Client: The target is a cupin from a Thermoproteota archaeon: MPKRLVEKPWGREFLIVDEPEYAAKILEMREGKPTSLHFHPLKKETLYVVSGRLRVETSERDYELSPGDEVTIEPGTEHRIVPLEDSQVLEVSTQPKDDTVRVSDPYRRAKVEKVA

The starting binder is a nanobody: QVQLVESGGGLVQAGGSLRLSCTASGYTEDIVAMAWYRQAPGKERELVAAIASDGKTYYADSVKGRFTISRDNTKNTVSLQMDSLKPEDTAVYYCNAKLYSEYTGRVRHFWGQGTQVTVSS

Computed backbone of the complex, before any changes:
């Protein structure tokens, strides 16, 4: 099956597995281009560094990951991925694969509701 | 102080309906999302439904098509309409709010006290 490519402000995603129970993606991430701060209400994911180096900032703690390292992010945990080098990352996850809620977006894709 | 006040729980026969409500107050941050979680005895707390600030909704598979989360447009109140209730829906239901401050760059999480829902056969 052809892989699905999605361009992102921080790099690009290749959807490589899309099964009813789980999904997998390759993330090609550019040095210095972080993701949004975001969370997934339903998705549990594990990030595995294939190449490069990145920092994963979460609401609980920060992780610095090198090739062969992984971190698992539980549903509802706010996180941001900060590539310290050009990196390739394997993301494996439960479904739904696309339940991103952006809290703060350096690329201005998300809005945060204000209450006065 | 941030407060989440839940109401609407109770005892209902299987096949019945309940509506839960939760009102957030005492905050200055932005509400990014509000949600309902539930916890049955001996089980971990699990997401039931969430609504993000852009209005997009998310549901656990076990409640899809039976439960509806909604938010009042001028308010900090979230509701959960629960239809076609089953005994396995019996749990303490907790309201959750995620609040974000652009000033601090931080998200804070708040929980209500919980409201019991009991579904009898």
């Amino acid at each position: 099956m052809p892989k699905r490519l999605v361009e992102k402000p921080w790099g690009r995603e290749f959807l490589i597995v899309d099964e009813p129970e789980y999904a997998a993606k390759i993330l090609e991430m550019r040095e210095g281009k972080p993701t949004s701060l975001h969370f997934h209400p339903l998705k549990k994911e594990t990030l595995y560094v294939v190449s490069g180096r990145l920092r994963v900032e979460t609401s609980e703690r920060d992780y610095e990951l090198s090739p062969g390292d992984e971190v698992t992010i539980e549903p509802g945990t706010e996180h941001r991925i900060v590539p310290l080098e050009d990196s390739q990352v394997l993301e494996v996850s439960t479904q739904p694969k696309d339940d991103t809620v952006r809290v703060s977006d350096p690329y201005r894709r998300a809005k945060v509701e204000k209450v006065a | 102080q941030v407060q989440l006040v839940e109401s609407g729980g109770g005892l209902v026969q299987a096949g019945g309906s309940l509506r839960l409500s939760c009102t957030a107050s005492g905050y200055t941050e932005d509400i990014v999302a509000m949600a309902w979680y539930r916890q049955a005895p001996g089980k971990e707390r699990e997401l039931v439904a969430a609504i993000a600030s852009d209005g997009k909704t998310y549901y656990a598979d076990s409640v899809k098509g039976r439960f509806t989360i909604s938010r009042d447009n001028t308010k900090n109140t979230v509701s959960l309409q629960m239809d076609s209730l089953k005994p396995e829906d019996t749990a303490v239901y907790y309201c959750n709010a995620k609040l974000y401050s652009e000033y601090t760059g931080r998200v804070r999480h708040f929980w209500g006290q919980g409201t019991q829902v009991t579904v009898s056969s």

How does it sit?

Consultant: All structures and binding effects here are computed, not measured. Numbering runs sequentially along each chain, without an antibody scheme.

The binder meets a patch of strands and loops. In CDR3, Lys98 lies against target Phe39, hydrogen-bonds to the Gly76 backbone and forms a salt bridge with Glu78. Binder Tyr100 rests on target Val103 and Ser104, hydrogen-bonding to the serine. Binder Val107 touches target Glu78 and Val103, and binder His109 hydrogen-bonds to that glutamate.

In CDR2, Ala52 meets target Val101, while Tyr58 covers target Pro41, Leu42, Asp99 and Val101. CDR1's Val32 touches target Val103, and framework Leu47 leans on target Pro41 and Leu42.

Client: Taking that as the working design, assess whether S101N damages binding.

Consultant: It doesn't; predicted binding is stable. Neither serine nor asparagine at this CDR3 position makes steady target contact, so we keep the serine.

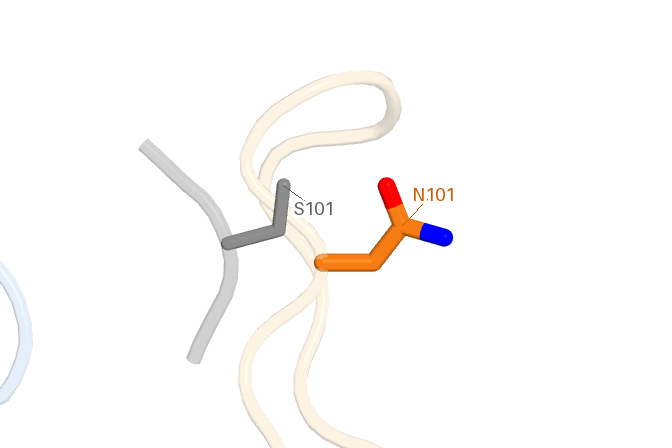
S101N has no target residue close enough to draw; close-ups show old side chains in gray, new ones in orange and target residues in blue. The close-ups each come from a single predicted structure, whose polar contacts are dashed; a bond that most other predictions lack is treated as absent in the text.

Client: Assume V107I is introduced. Is binding predicted to drop?

Consultant: Yes, sharply. Isoleucine touches target Glu78 and Val103 just as valine does. Its extra carbon may crowd a snug site, though the contacts alone don't explain the loss.

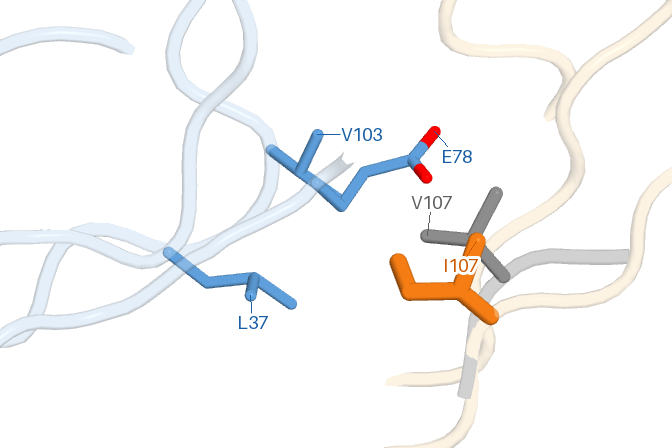
V107I with target Leu37, Glu78 and Val103.

Client: Is the binder worse after Y103A?

Consultant: Yes, it is predicted to bind worse. Neither residue steadily touches the target. The ring might help shape CDR3, but that is an inference.

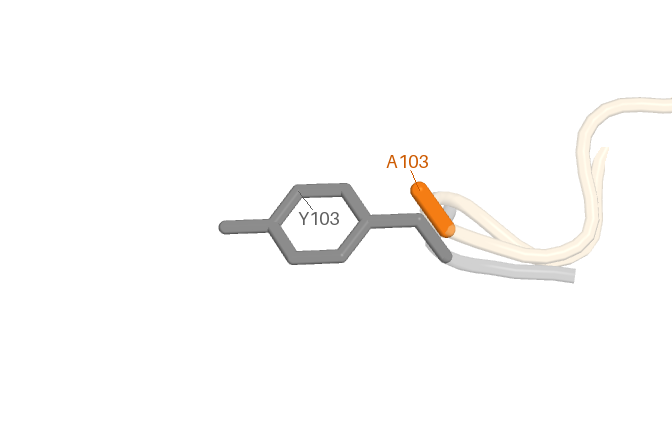
Y103A, with no target residue close enough to draw.

Client: Assess whether Y100L harms binding.

Consultant: It does; predicted binding suffers badly, and the variant cannot be placed reliably on the target. Leucine lacks the flat ring that lies on target Val103 and the hydroxyl available for hydrogen bonding, and either may matter.

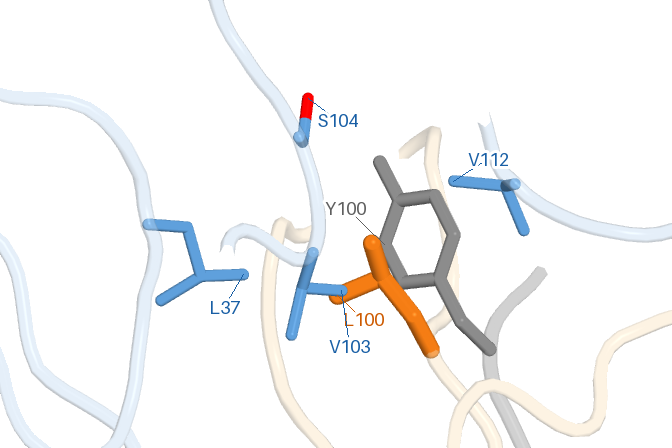
Y100L laid onto the earlier pose, with target Leu37, Val103, Ser104 and Val112.

Client: Suppose we make E102L. Should binding drop?

Consultant: Yes, it is predicted to drop. This CDR3 position has no lasting target contact before or after. Trading a charge for a hydrophobic group might disturb the loop, but the cause is unclear.

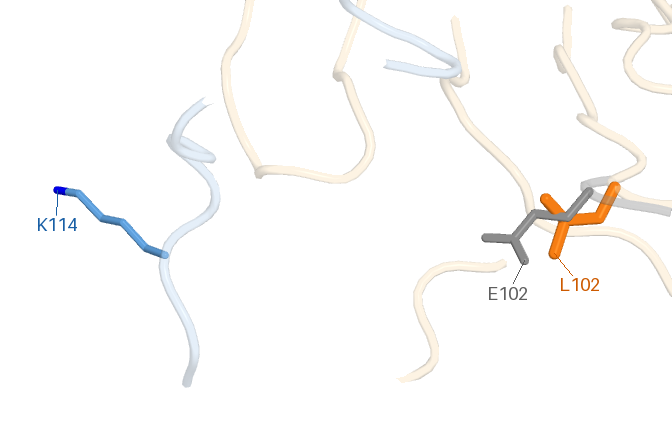
E102L with target Lys114.

Client: Is the binder worse with R106K?

Consultant: No, it is predicted to bind better. Both CDR3 side chains are positive and neither steadily engages the target, so contacts don't account for the gain. R106K joins the working design.

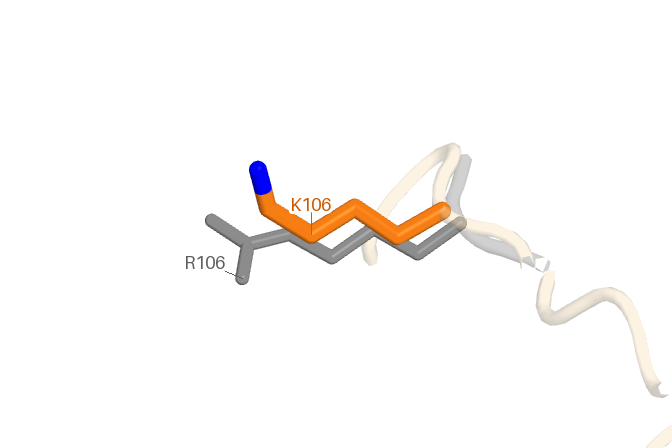
R106K, with no target residue close enough to draw.

Client: Assess whether Y58H damages binding.

Consultant: It does, severely in the prediction. Histidine still meets target Pro41, Asp99 and Val101, but the pose shifts. Binder Ala33 picks up target Phe39, while binder Tyr100 loses its hydrogen bond to target Ser104. The smaller, more polar ring probably suits the proline and valine less well.

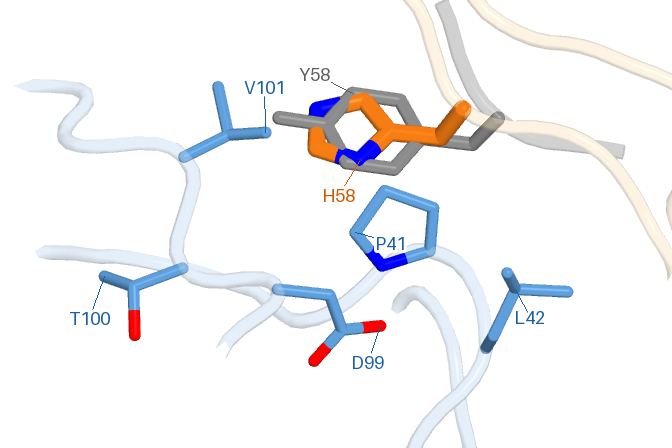
Y58H with target Pro41, Leu42, Asp99, Thr100 and Val101.

Client: Assume H109K is introduced. Is binding expected to fall?

Consultant: No, it is predicted to stay level. Lysine gives up histidine's packing and hydrogen bond with target Glu78 and finds no steady replacement, suggesting those contacts are dispensable. The working design keeps histidine.

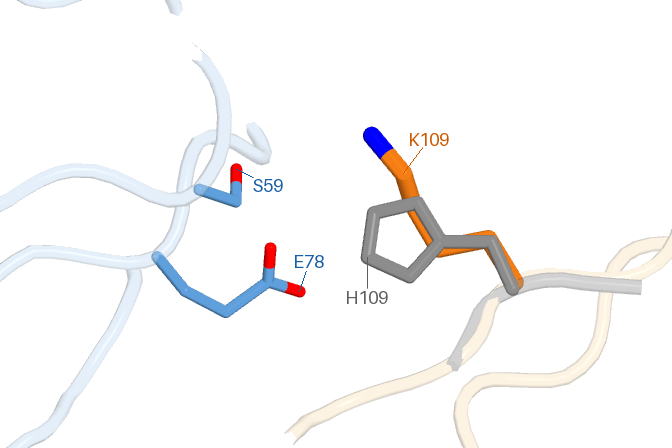
H109K with target Ser59 and Glu78.

Client: Does Y59F leave a worse binder?

Consultant: No, predicted binding is about the same. Either CDR2 ring only grazes target Leu42, so this hydroxyl seems unimportant. Binder Tyr100 also loses its hydrogen bond to target Ser104, at no evident cost. We don't adopt the mutation.

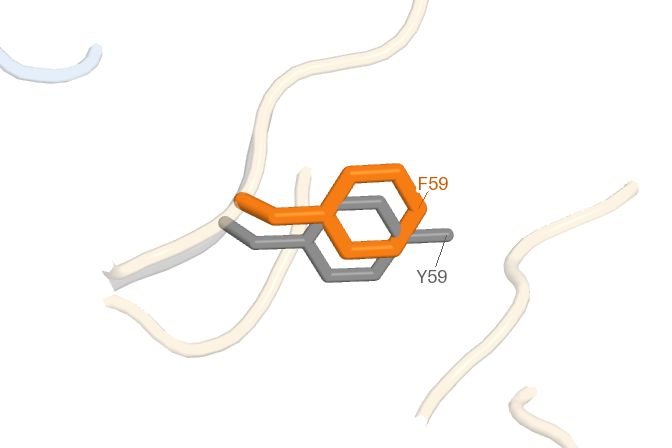
Y59F, with no target residue close enough to draw.

Client: Assess whether A52Y hurts binding.

Consultant: It does; predicted binding suffers. Alanine sits against target Val101, whereas tyrosine meets Pro41, Leu42 and Asp99 in a different pose, hydrogen-bonding to the aspartate. The ring probably doesn't fit the original arrangement, and its new contacts don't compensate.

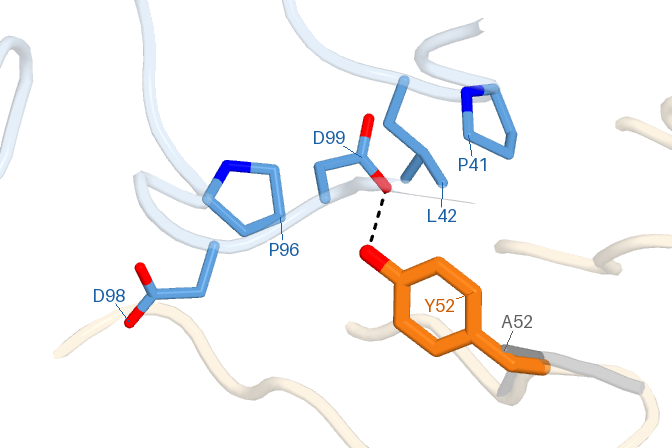
A52Y with the old binder laid onto the new pose, showing target Pro41, Leu42, Pro96, Asp98 and Asp99.

Client: Suppose we introduce S53T. Is binding predicted to drop?

Consultant: Yes, it is. Neither residue holds a target contact. Threonine's branching might disturb CDR2, but the interface offers no explanation.

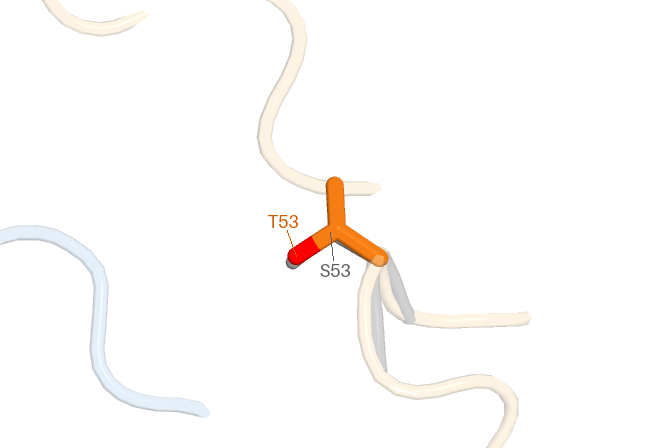
S53T, with no target residue close enough to draw.

Client: Is the binder worse after K98R?

Consultant: No, it is predicted to bind better. Arginine keeps the packing on target Phe39, the hydrogen bond to the Gly76 backbone and the salt bridge with Glu78. Its packing moves from Glu78 to Gly76. Binder Ala33 now reaches target Phe39, while binder His109 stops packing against target Glu78.

Arginine's broad, flat, charged tip plausibly suits this meeting of aromatic ring, backbone and acid. The working design now carries R106K+K98R.

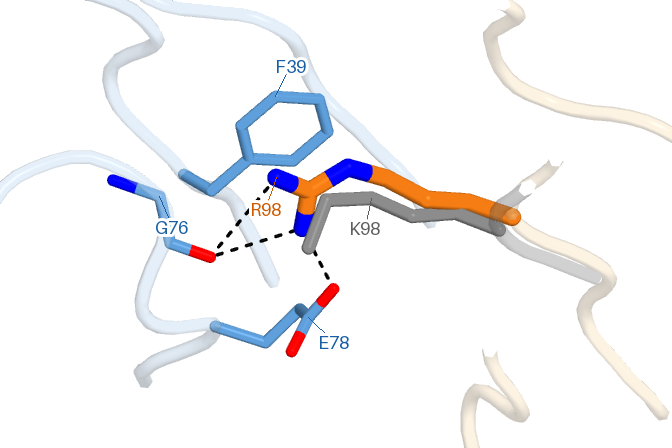
K98R with target Phe39, Gly76 and Glu78.

Client: Assess whether A52Y damages binding on this background.

Consultant: It does; predicted binding falls steeply. Where alanine fits against target Val101, tyrosine now leaves no dependable pose. Again, limited room is the likely reason.

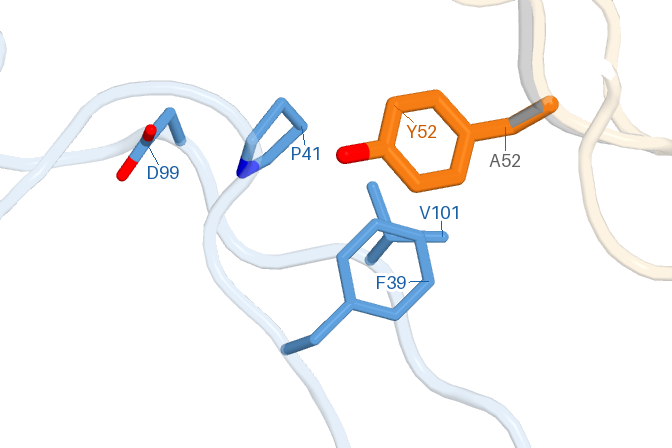
A52Y laid onto the earlier pose, with target Phe39, Pro41, Asp99 and Val101.

Client: Assume R98N is introduced. Should binding fall?

Consultant: Yes, a large drop is predicted. Short, neutral asparagine only brushes target Phe39 and Glu78, losing the salt bridge and backbone hydrogen bond. The pose shifts, binder Ala33 leaves target Phe39, and binder Tyr100 loses its bond to target Ser104. Both reach and charge seem to matter.

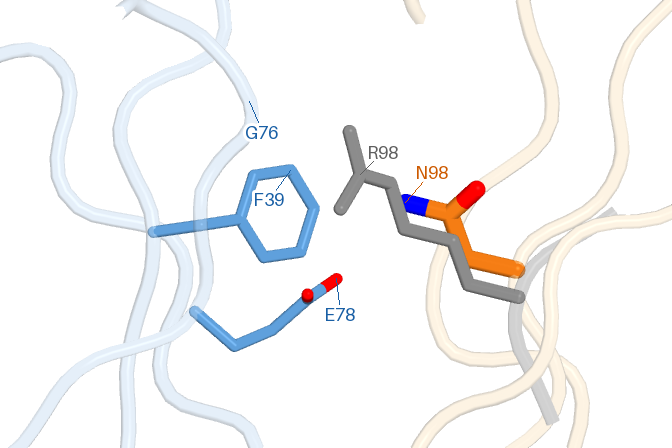
R98N with target Phe39, Gly76 and Glu78.

Client: Is the binder worse with A52L?

Consultant: Yes, far worse in the prediction. Leucine retains alanine's contact with target Val101, and binder Tyr58 gains target Leu42, but binder Ala33 loses target Phe39. As with tyrosine, the added bulk probably hinders close seating.

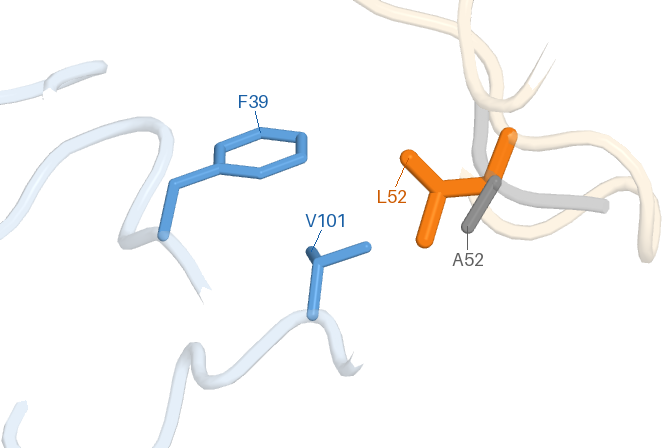
A52L with target Phe39 and Val101.

Client: Assess whether R98W harms binding.

Consultant: It does; predicted binding suffers. Tryptophan preserves the packing on target Phe39 and Gly76 and the backbone hydrogen bond, but cannot form the salt bridge with Glu78. The Ala33 contact and Tyr100 hydrogen bond on the binder also go. It costs less than asparagine, suggesting that a large side chain does part of the job and positive charge adds to it.

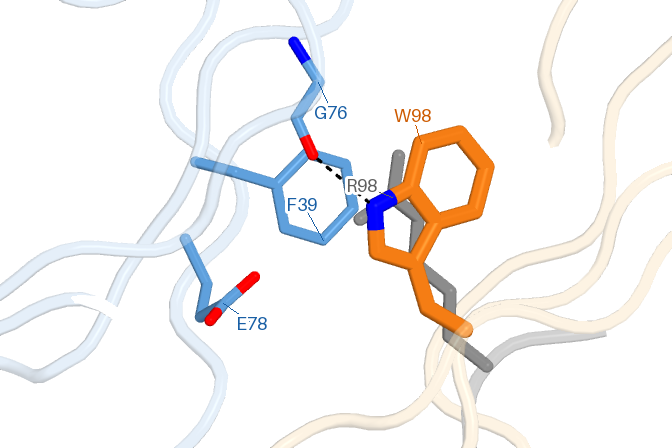
R98W with target Phe39, Gly76 and Glu78.

Client: Suppose we make Y100M. Is binding expected to drop?

Consultant: Yes, steeply in the prediction. In the working design, tyrosine spans target Leu37, Val103 and Ser104 and hydrogen-bonds to the serine. Methionine keeps only Val103. Since leucine also fares badly, and Y59F loses that hydrogen bond without evident harm, the ring's broad packing probably matters most.

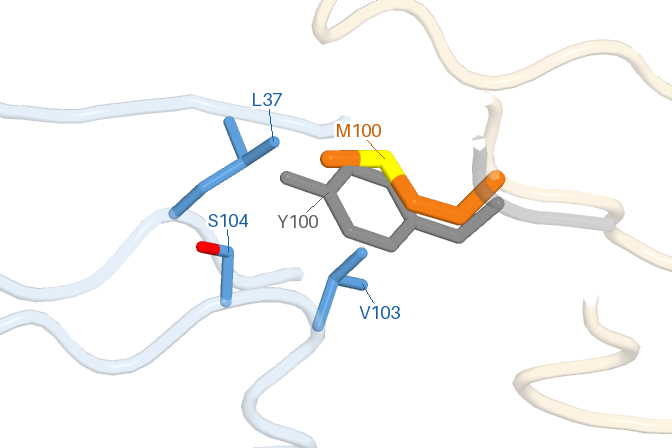
Y100M with target Leu37, Val103 and Ser104.

Client: Which design comes out best overall?

Consultant: The one with R106K+K98R. It is predicted to bind far better than the start, with a confidently modelled interface: QVQLVESGGGLVQAGGSLRLSCTASGYTEDIVAMAWYRQAPGKERELVAAIASDGKTYYADSVKGRFTISRDNTKNTVSLQMDSLKPEDTAVYYCNARLYSEYTGKVRHFWGQGTQVTVSS

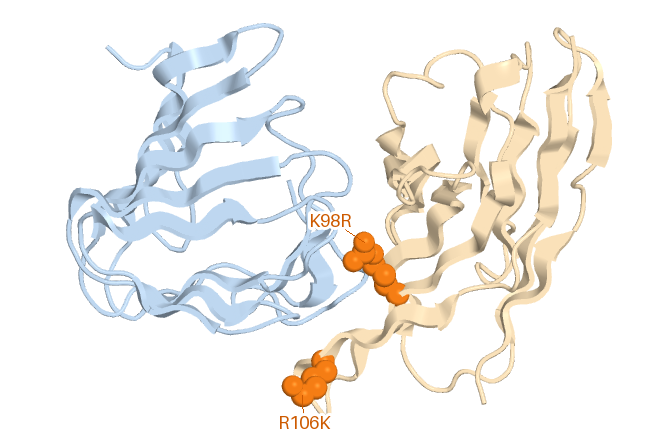
The whole final complex, with the target pale blue, the binder pale orange and the side chains changed by R106K+K98R as orange spheres.

Client: What does this target want from a binder?

Consultant: The predictions favor a long, positive side chain at binder position 98, with arginine the best tried, to engage target Phe39, Gly76 and Glu78. They favor tyrosine at binder position 100, across target Leu37, Val103 and Ser104, and at 58, over target Pro41, Asp99 and Val101. Compact side chains suit the close approaches: binder Ala52 against target Val101, and binder Val107 against target Glu78 and Val103. Binder Val32, Ala33 and Leu47 add packing, but no variant tests them.

Binder positions 59, 101 and 109 tolerate the substitutions tried. Without steady target contact, the predictions still prefer binder Lys106, Ser53, Glu102 and Tyr103, so such positions aren't automatically free to change. They argue against adding bulk at 52 or 107, removing the charge at 98, or replacing the tyrosines at 58 and 100 with smaller or non-aromatic side chains.